A surface that mixes charged, amide and hydrophobic side chains poses a problem of compensation: a binder must cover the greasy parts while giving each polar group it buries a partner to replace water. Such a surface, mostly helical, was the site on the ChrB N-terminal domain-containing protein of a Candidatus Aenigmatarchaeota archaeon. The binder was an antibody Fv, numbered here sequentially along each chain.

Target sequence: MTKIIILSFDIPLNKSSLRVKIWRELKKIGAEQELGSHWAMPFNQQNLENMKFVAKEILNSGGNVRLIVGEKVI

Starting antibody: VH: EVQLQQSGAELVKPGASVKLSCTASGFTSRFTVIHWVKQRPEQGLEWIGRIYIHKGDTRYDPKFQGKATITADTSSNSAYLQVSSLTSEDTAVYYCARARTSPTQMDYWGQGTSVTVSS VL: DIQMTQTTSSLSASLGDRVTISCRASQDIYNNLNWYQQKPDGTVKLLIYYANRLQSGVPSRFSGSGSGTDYSLTISNLEQEDVATYFCQQVSSDPITFGGGTKLEIK

Folding the sequences together gives this model.
């Protein structure tokens, strides 16, 4: 039984340095890239806090983000 | 990689406060988290709370709200635990620990600081 | 709050034995379960994280298993250096909580 956190984001092409920064931060918190700009972590409260920090940075910088907690079927 | 060095043992009187320190060596980031854990004599481990030492964000076990205050000093990579209104129930060894990011395990522990509250 | 229960508070075993320490959570913790060893001098060492992952530098005779609410630490081929108290810990939700500990002695 696997519960996971998924962060999906979109950053405008003219902000490539922001995209690199976000990529590095996601790596630093231990997130794993699954599909393009989809990133996953095992669910727990500290992991969710870290994902929220990154999500807020994306939003504050003009990007779009979705953050979902769910059960992984496959 | 990361070492945690804690301040020395404390002998304190009931009603006083104590402030314990925990200094992280090595590389830290805005996601670096220090946890504080209490162990009373012959007892188990109790989580007090955590702090993001660069961001200052904290979370506490509700039973330590108002009793414990966790702070940090980014310039020295240090976290502090203040325990107020001391009673005999506060006599314990206090550990700091750094949690790894995902999947969150405390893989670096300080040596512990013994606090004795005596009348 | 999630309660972590280690029903065995102490156990005694012989060198070379296989021992199993149980830990139960009051609700599903989604494998957010760690095991720690506390030596008699007070030093604390991580053994197992995320239910069944072995921490670097820990002997392979230590293993973790379980899911949901029921978890176990197994020590195979017990050695004298394994005399310690073993704690489980959940990190699924705050407050982070520990089991009461299981003290292991060699008879």
């Amino acid at each position: 039984m696997t519960k996971i956190i998924i962060l999906s984001f979109d950053i405008p092409l003219n902000k490539s340095s922001l995209r690199v920064k976000i990529w590095r931060e996601l790596k630093k918190i231990g997130a794993e890239q699954e599909l393009g700009s989809h990133w996953a972590m095992p669910f727990n409260q500290q992991n969710l806090e870290n994902m929220k920090f990154v999500a807020k940075e994306i939003l504050n910088s003009g990007g779009n983000v979705r953050l979902i907690v769910g059960e992984k079927v496959i | 990689e990361v070492q945690l060095q804690q301040s020395g043992a404390e002998l304190v009187k009931p009603g006083a406060s104590v402030k314990l320190s925990c200094t992280a060596s090595g590389f830290t980031s805005r996601f670096t988290v220090i946890h504080w854990v209490k162990q009373r004599p012959e007892q188990g481990l109790e989580w007090i709370g955590r702090i993001y030492i660069h961001k200052g964000d904290t979370r506490y076990d509700p039973k330590f709200q108002g009793k414990a205050t966790i702070t940090a000093d980014t310039s020295s990579n240090s976290a502090y635990l203040q325990v107020s209104s001391l009673t005999s129930e506060d006599t314990a060894v206090y550990y700091c620990a750094r949690a790894r990011t995902s999947p969150t395990q405390m893989d670096y522990w300080g040596q512990g600081t013994s606090v004795t509250v005596s009348s | 709050d999630i309660q972590m229960t280690q029903t065995t508070s102490s156990l005694s075993a012989s060198l070379g034995d296989r021992v199993t320490i149980s830990c139960r959570a009051s609700q599903d913790i989604y494998n957010n379960l760690n095991w720690y060893q506390q030596k008699p001098d007070g030093t604390v060492k991580l053994l197992i994280y995320y239910a069944n992952r072995l921490q670097s530098g820990v002997p392979s005779r230590f293993s973790g298993s379980g899911s949901g609410t029921d978890y176990s630490l197994t020590i195979s081929n017990l050695e004298q250096e394994d005399v310690a108290t073993y704690f489980c810990q959940q990190v699924s939700s705050d407050p982070i909580t520990f089991g009461g500990g299981t003290k292991l002695e060699i008879k």

The heavy chain faced the target's glutamates Glu25, Glu49 and Glu57 and its hydrophobic Ile29, Phe53 and Val54, while the light chain lay mainly along target Pro42 to Gln45. All structures were predicted, and each mutation's consequences were deduced from computed interface quality, not measured. Each candidate was made from, and compared with, the best design so far, the incumbent.

## Candidate 1: two arginines

Heavy-chain Arg30 to Leu and Arg50 to Tyr made the modelled interaction far weaker. Arg30 had formed salt bridges with target Glu25 and Glu57, while Arg50 had paired with target Glu49 and rested against Gln46. The variant could not be placed reliably, but neutral replacements presumably left those carboxylates poorly compensated.

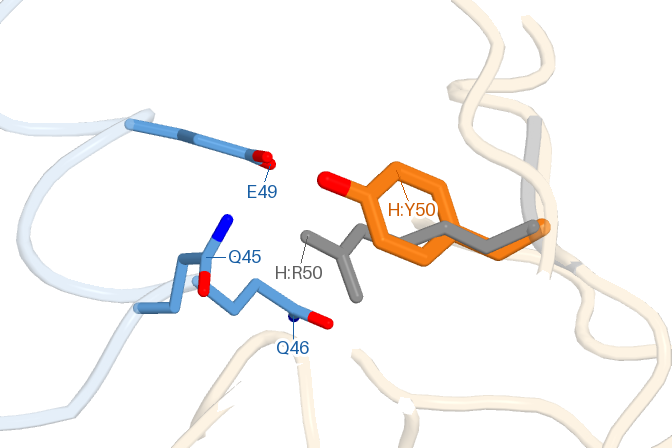
Heavy-chain Arg50 to Tyr, overlaid on the incumbent's pose near target Gln45, Gln46 and Glu49, with the old side chain gray, the new one orange and target residues blue. Only one of the repeated predictions is pictured each time, with dashes for its possible hydrogen bonds; only those that persist from model to model count as bonds in the text.

## Candidate 2: an aspartate and a tyrosine

With heavy-chain Asp57 to Tyr and light-chain Tyr30 to Arg, computed binding fell steeply. Asp57 had only grazed target Phe53, and Tyr30 had lain against target Lys3. An arginine beside that lysine might be repelled, though no dependable structure emerged to show it.

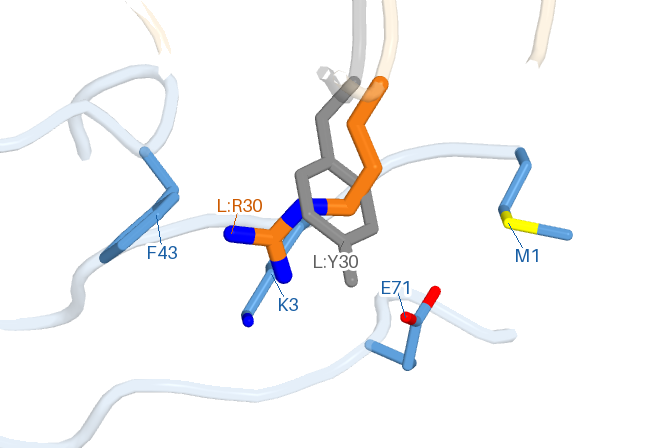
Light-chain Tyr30 to Arg, overlaid on the incumbent's pose near target Met1, Lys3, Phe43 and Glu71.

## Candidate 3: charge and size in three loops

Heavy-chain Arg50 to Asn and Ser102 to Phe, with light-chain Asp94 to Arg, greatly weakened the modelled interaction. Asp94 had sat near target Glu49, so reversing its charge could have relieved repulsion, but it had also hydrogen-bonded to target Gln45. Asn50 could not reproduce the salt bridge to Glu49, and Phe102 added bulk where serine had skimmed target Ile29 and Asn47. The uncertain pose left these possibilities unresolved.

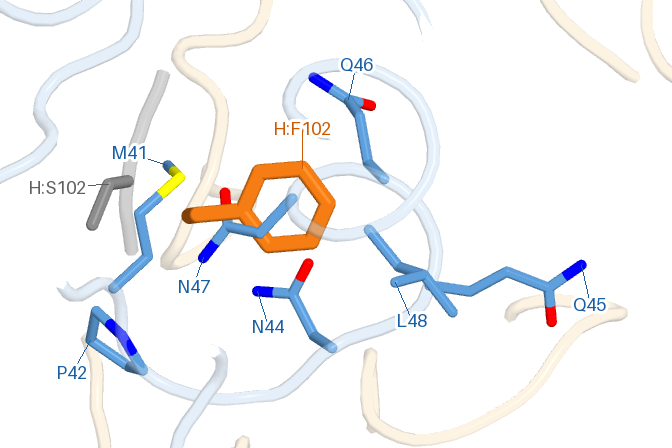
Heavy-chain Ser102 to Phe, overlaid on the incumbent's pose near target Met41, Pro42 and Asn44 through Leu48.

## Candidate 4: the CDR-H2 loop

Computed binding dropped sharply after heavy-chain Tyr52 to Ile and Arg59 to Tyr. Tyr52 had hydrogen-bonded to target Glu49 and Asn50 and leaned on Phe53; Arg59 had formed a salt bridge with Glu49. No trustworthy pose resulted, but removing both a hydroxyl and a positive charge probably deprived that glutamate of support.

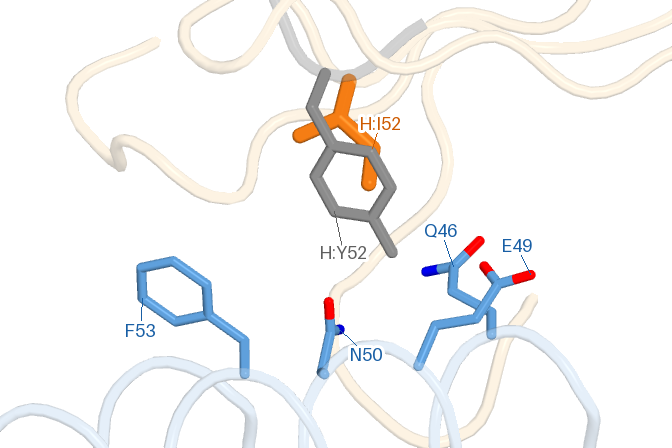
Heavy-chain Tyr52 to Ile, near target Gln46, Glu49, Asn50 and Phe53.

## Candidate 5: a lysine and a threonine

Heavy-chain Lys55 to Arg and Thr104 to Asn made the modelled interaction stronger. Position 55 still lay against target Phe53, and position 104 against target Gln46. Heavy-chain Arg30 now also touched Phe53, although it came near the like-charged target Lys21. A flat guanidinium can suit an aromatic neighbour, and an amide other amides, but neither mutation was tested alone. Both were carried forward in the new incumbent.

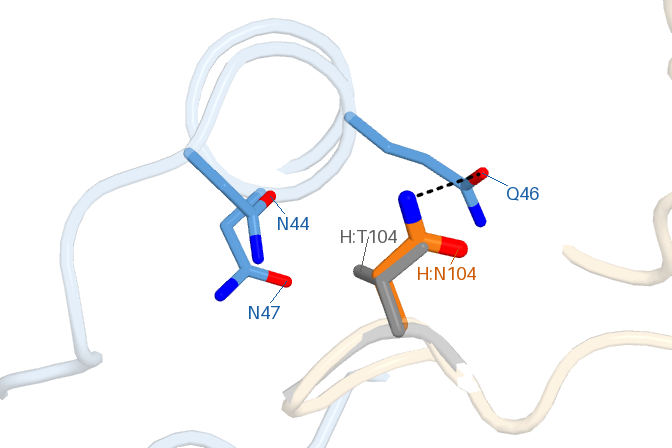
Heavy-chain Thr104 to Asn, near target Asn44, Gln46 and Asn47.

## Candidate 6: leucines and a lysine

Heavy-chain Phe31 to Leu and Arg59 to Lys, combined with light-chain Asn32 to Leu, sent computed binding far down and left the pose undefined. Phe31 had nestled among target Glu25, Lys28, Ile29, Asn50, Phe53 and Val54, a space leucine might underfill. Lysine kept the charge that Arg59 had offered target Glu49, though not its geometry. Leucine could not replace Asn32's hydrogen bonds to target Asn44 and the Phe43 backbone.

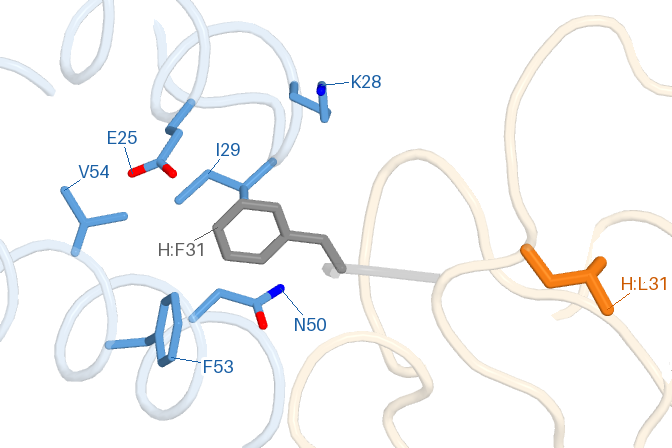
Heavy-chain Phe31 to Leu, overlaid on the incumbent's pose near target Glu25, Lys28, Ile29, Asn50, Phe53 and Val54.

## Candidate 7: three polar side chains

The modelled interaction became much weaker with heavy-chain Tyr52 to Asn and Thr101 to Leu plus light-chain Asn32 to Tyr. Thr101 had touched target Ile29 and hydrogen-bonded to the backbone of Lys28 and Ile29. Leucine lacks its hydroxyl, Asn52 was probably too short to reach target Glu49 and Asn50, and Tyr32 may have been too large beside target Asn44. No reliable complex was available to confirm this.

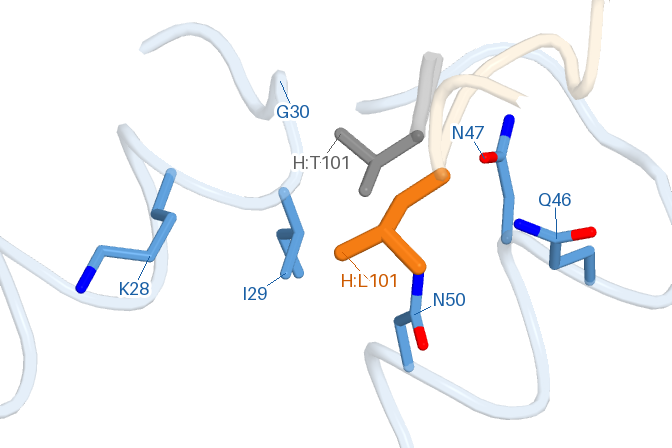
Heavy-chain Thr101 to Leu, overlaid on the incumbent's pose near target Lys28, Ile29, Gly30, Gln46, Asn47 and Asn50.

## Candidate 8: a ring, a charge and a proline

Heavy-chain Ser29 to Phe and Asn104 to Arg, together with light-chain Ser92 to Pro, lowered computed binding severely. Ser29 had touched target Lys28, Asn104 had touched target Gln46, and Ser92 had made a backbone-to-backbone hydrogen bond with target Gln45. Proline's constrained backbone could have disturbed that bond, or the larger heavy-chain residues could have crowded the site; the pose was too uncertain to tell.

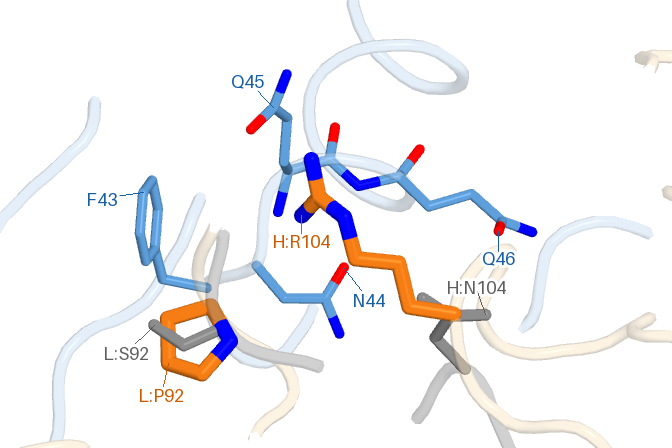
Heavy-chain Asn104 to Arg and light-chain Ser92 to Pro, overlaid on the incumbent's pose near target Phe43 through Gln46.

## Candidate 9: neighbouring serines

Light-chain Ser92 to Asn and Ser93 to Asp left computed binding about level. Asn92 kept the backbone bond to target Gln45 and added contact with Phe43, while position 93 remained marginal. Light-chain Asn32 lost its hydrogen bond to target Asn44, perhaps cancelling the gain. The incumbent stayed.

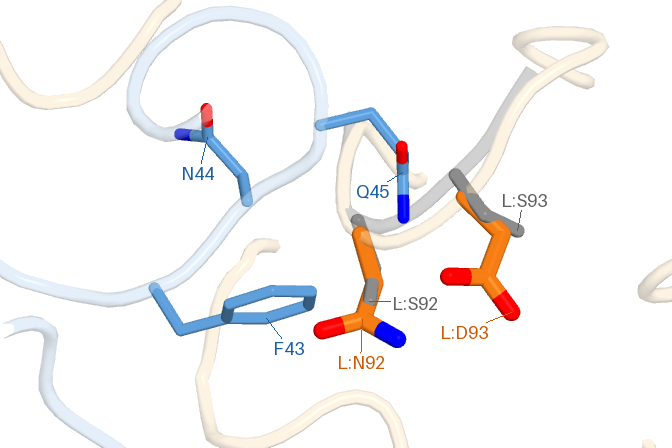
Light-chain Ser92 to Asn and Ser93 to Asp, near target Phe43, Asn44 and Gln45.

## Candidate 10: the first loop of each chain

After heavy-chain Ser29 to Arg and light-chain Tyr30 to Phe, the modelled interaction was weaker. Arg29 still touched target Lys28, and Phe30 kept target Lys3 while reaching Phe43. However, heavy-chain Thr101 gained contact with Lys28 as Phe31 lost it, and heavy-chain Tyr52 lost its bond to target Asn50. A positive charge beside Lys28 may have unsettled the fit.

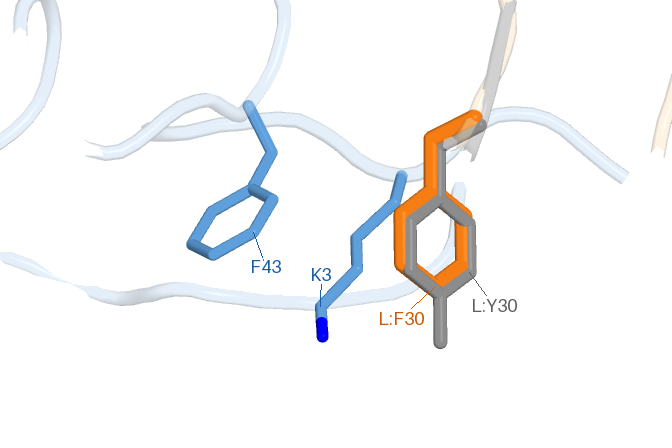
Light-chain Tyr30 to Phe, near target Lys3 and Phe43.

## Candidate 11: a proline and a tyrosine

Heavy-chain Pro103 to Lys and light-chain Tyr50 to Asn made no appreciable difference to computed binding, and were not kept. Pro103 had brushed target Asn44 and Asn47, and Tyr50 had covered target Pro42; neither replacement held a lasting contact. Heavy-chain Gln105 took over target Gln46 from Asn104, and heavy-chain Ser102 settled against target Ile29, possibly compensating.

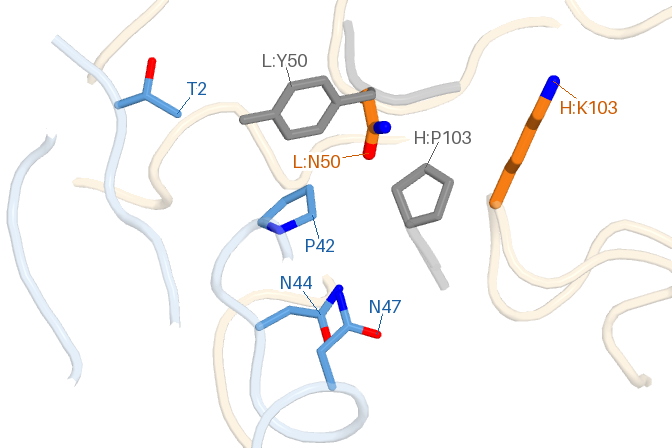
Heavy-chain Pro103 to Lys and light-chain Tyr50 to Asn, near target Thr2, Pro42, Asn44 and Asn47.

## Candidate 12: aromatic and basic residues

Heavy-chain Phe27 to Tyr and Arg50 to Lys, with light-chain Tyr30 to Arg, left the modelled interaction far weaker and without a credible pose. Phe27 had scarcely met target Lys28. Lysine may have paired less well than Arg50 with target Glu49, but the light-chain arginine near target Lys3, shared with candidate 2, was equally suspect.

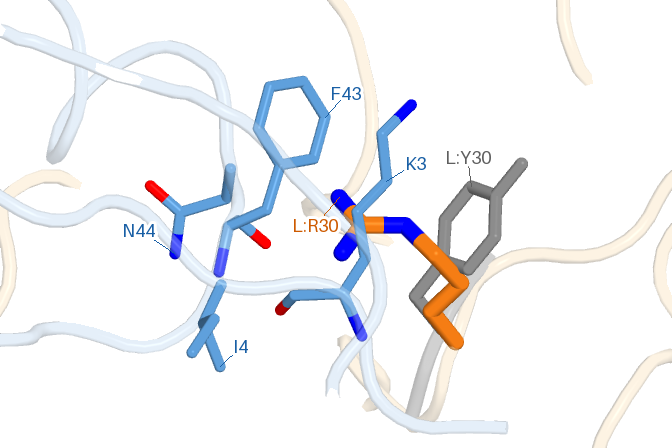
Light-chain Tyr30 to Arg, overlaid on the incumbent's pose near target Lys3, Ile4, Phe43 and Asn44.

## Candidate 13: two asparagines

Computed binding went down with heavy-chain Asn104 to Gln and light-chain Asn32 to Phe. Gln104 added hydrogen bonds to target Asn44 and Asn47, and new bonds joined heavy-chain Arg55 to target Asn50 and the light-chain Val91 backbone to Asn44. Phe32, though, traded its hydrogen bonds for packing against target Pro42, Phe43 and Asn44. Light-chain Tyr30 and Tyr50 lost target Lys3 and Pro42, and Ser92's backbone bond to target Gln45 disappeared, suggesting that the ring displaced its neighbours.

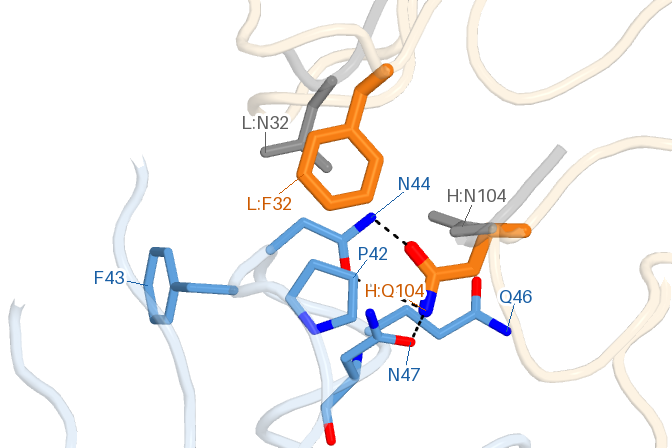
Light-chain Asn32 to Phe and heavy-chain Asn104 to Gln, near target Pro42, Phe43, Asn44, Gln46 and Asn47.

## Candidate 14: a glycine, a threonine and a leucine

Heavy-chain Gln105 to Gly, with light-chain Ala51 to Thr and Ser92 to Leu, raised computed binding. Leu92 preserved the backbone bond to target Gln45 and added packing against Phe43 and Asn44, plausibly suiting the aromatic ring better than the polar Asn92 had. Positions 105 and 51 made no persistent target contact before or after, but indirect effects could not be excluded. All three mutations entered the incumbent.

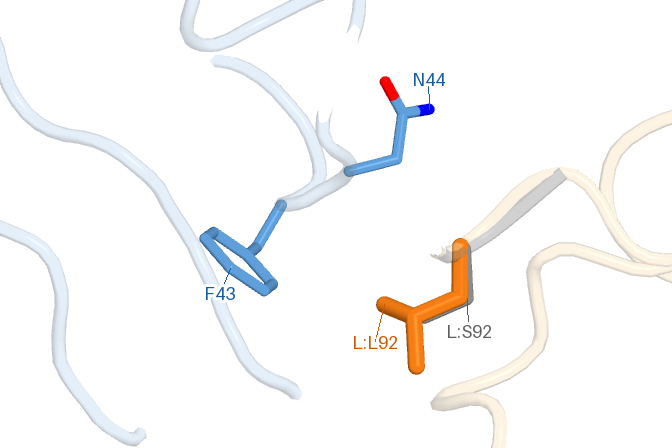
Light-chain Ser92 to Leu, near target Phe43 and Asn44.

## Candidate 15: adjacent CDR-H1 positions

Heavy-chain Ser29 to Arg and Arg30 to Leu weakened the modelled interaction. Leu30 still touched target Phe53 and avoided repulsion from Lys21, but gave up the salt bridges to Glu25 and Glu57. Arg29 did not restore them and lost serine's contact with target Lys28. A new hydrogen bond from heavy-chain Arg55 to target Asn50 was apparently too little compensation.

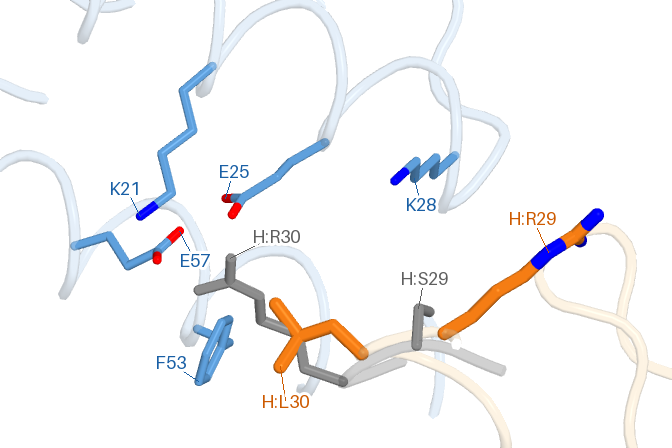
Heavy-chain Arg30 to Leu and Ser29 to Arg, near target Lys21, Glu25, Lys28, Phe53 and Glu57.

## The design and its site

Candidate 14 was the best overall, with a confidently modelled interface and computed binding far above the start. It carried heavy-chain Lys55 to Arg, Thr104 to Asn and Gln105 to Gly, and light-chain Ala51 to Thr and Ser92 to Leu.

Final antibody: VH: EVQLQQSGAELVKPGASVKLSCTASGFTSRFTVIHWVKQRPEQGLEWIGRIYIHRGDTRYDPKFQGKATITADTSSNSAYLQVSSLTSEDTAVYYCARARTSPNGMDYWGQGTSVTVSS VL: DIQMTQTTSSLSASLGDRVTISCRASQDIYNNLNWYQQKPDGTVKLLIYYTNRLQSGVPSRFSGSGSGTDYSLTISNLEQEDVATYFCQQVLSDPITFGGGTKLEIK

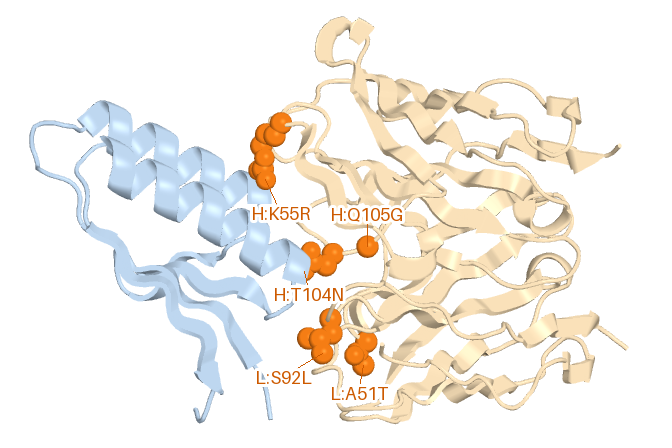
The final complex, with the target pale blue, the binder pale orange and side chains differing from the start as orange spheres.

Because mutations always came in groups, preferences at single positions remained inferences. On the heavy chain, the predictions favored arginine at 30 for target Glu25 and Glu57, and at 50 and 59 for Glu49. They favored the ring of Phe31 among target Ile29, Phe53 and Val54, with Arg55 also against Phe53. Well-placed polar groups completed this side: Tyr52 for target Glu49 and Asn50, Thr101 for the Lys28 backbone, and Asn104, which in the final model bonded to target Asn47.

On the light chain, they favored a small amide at 32 for target Asn44 and the Phe43 backbone, Asp94 for Gln45, and a hydrophobic residue at 92 that covered Phe43 while keeping the backbone bond to Gln45. They disfavored designs that removed the glutamates' arginine partners, put positive charge beside target Lys3 or Lys28, or replaced compact hydrogen-bonding residues with bulky hydrophobic ones.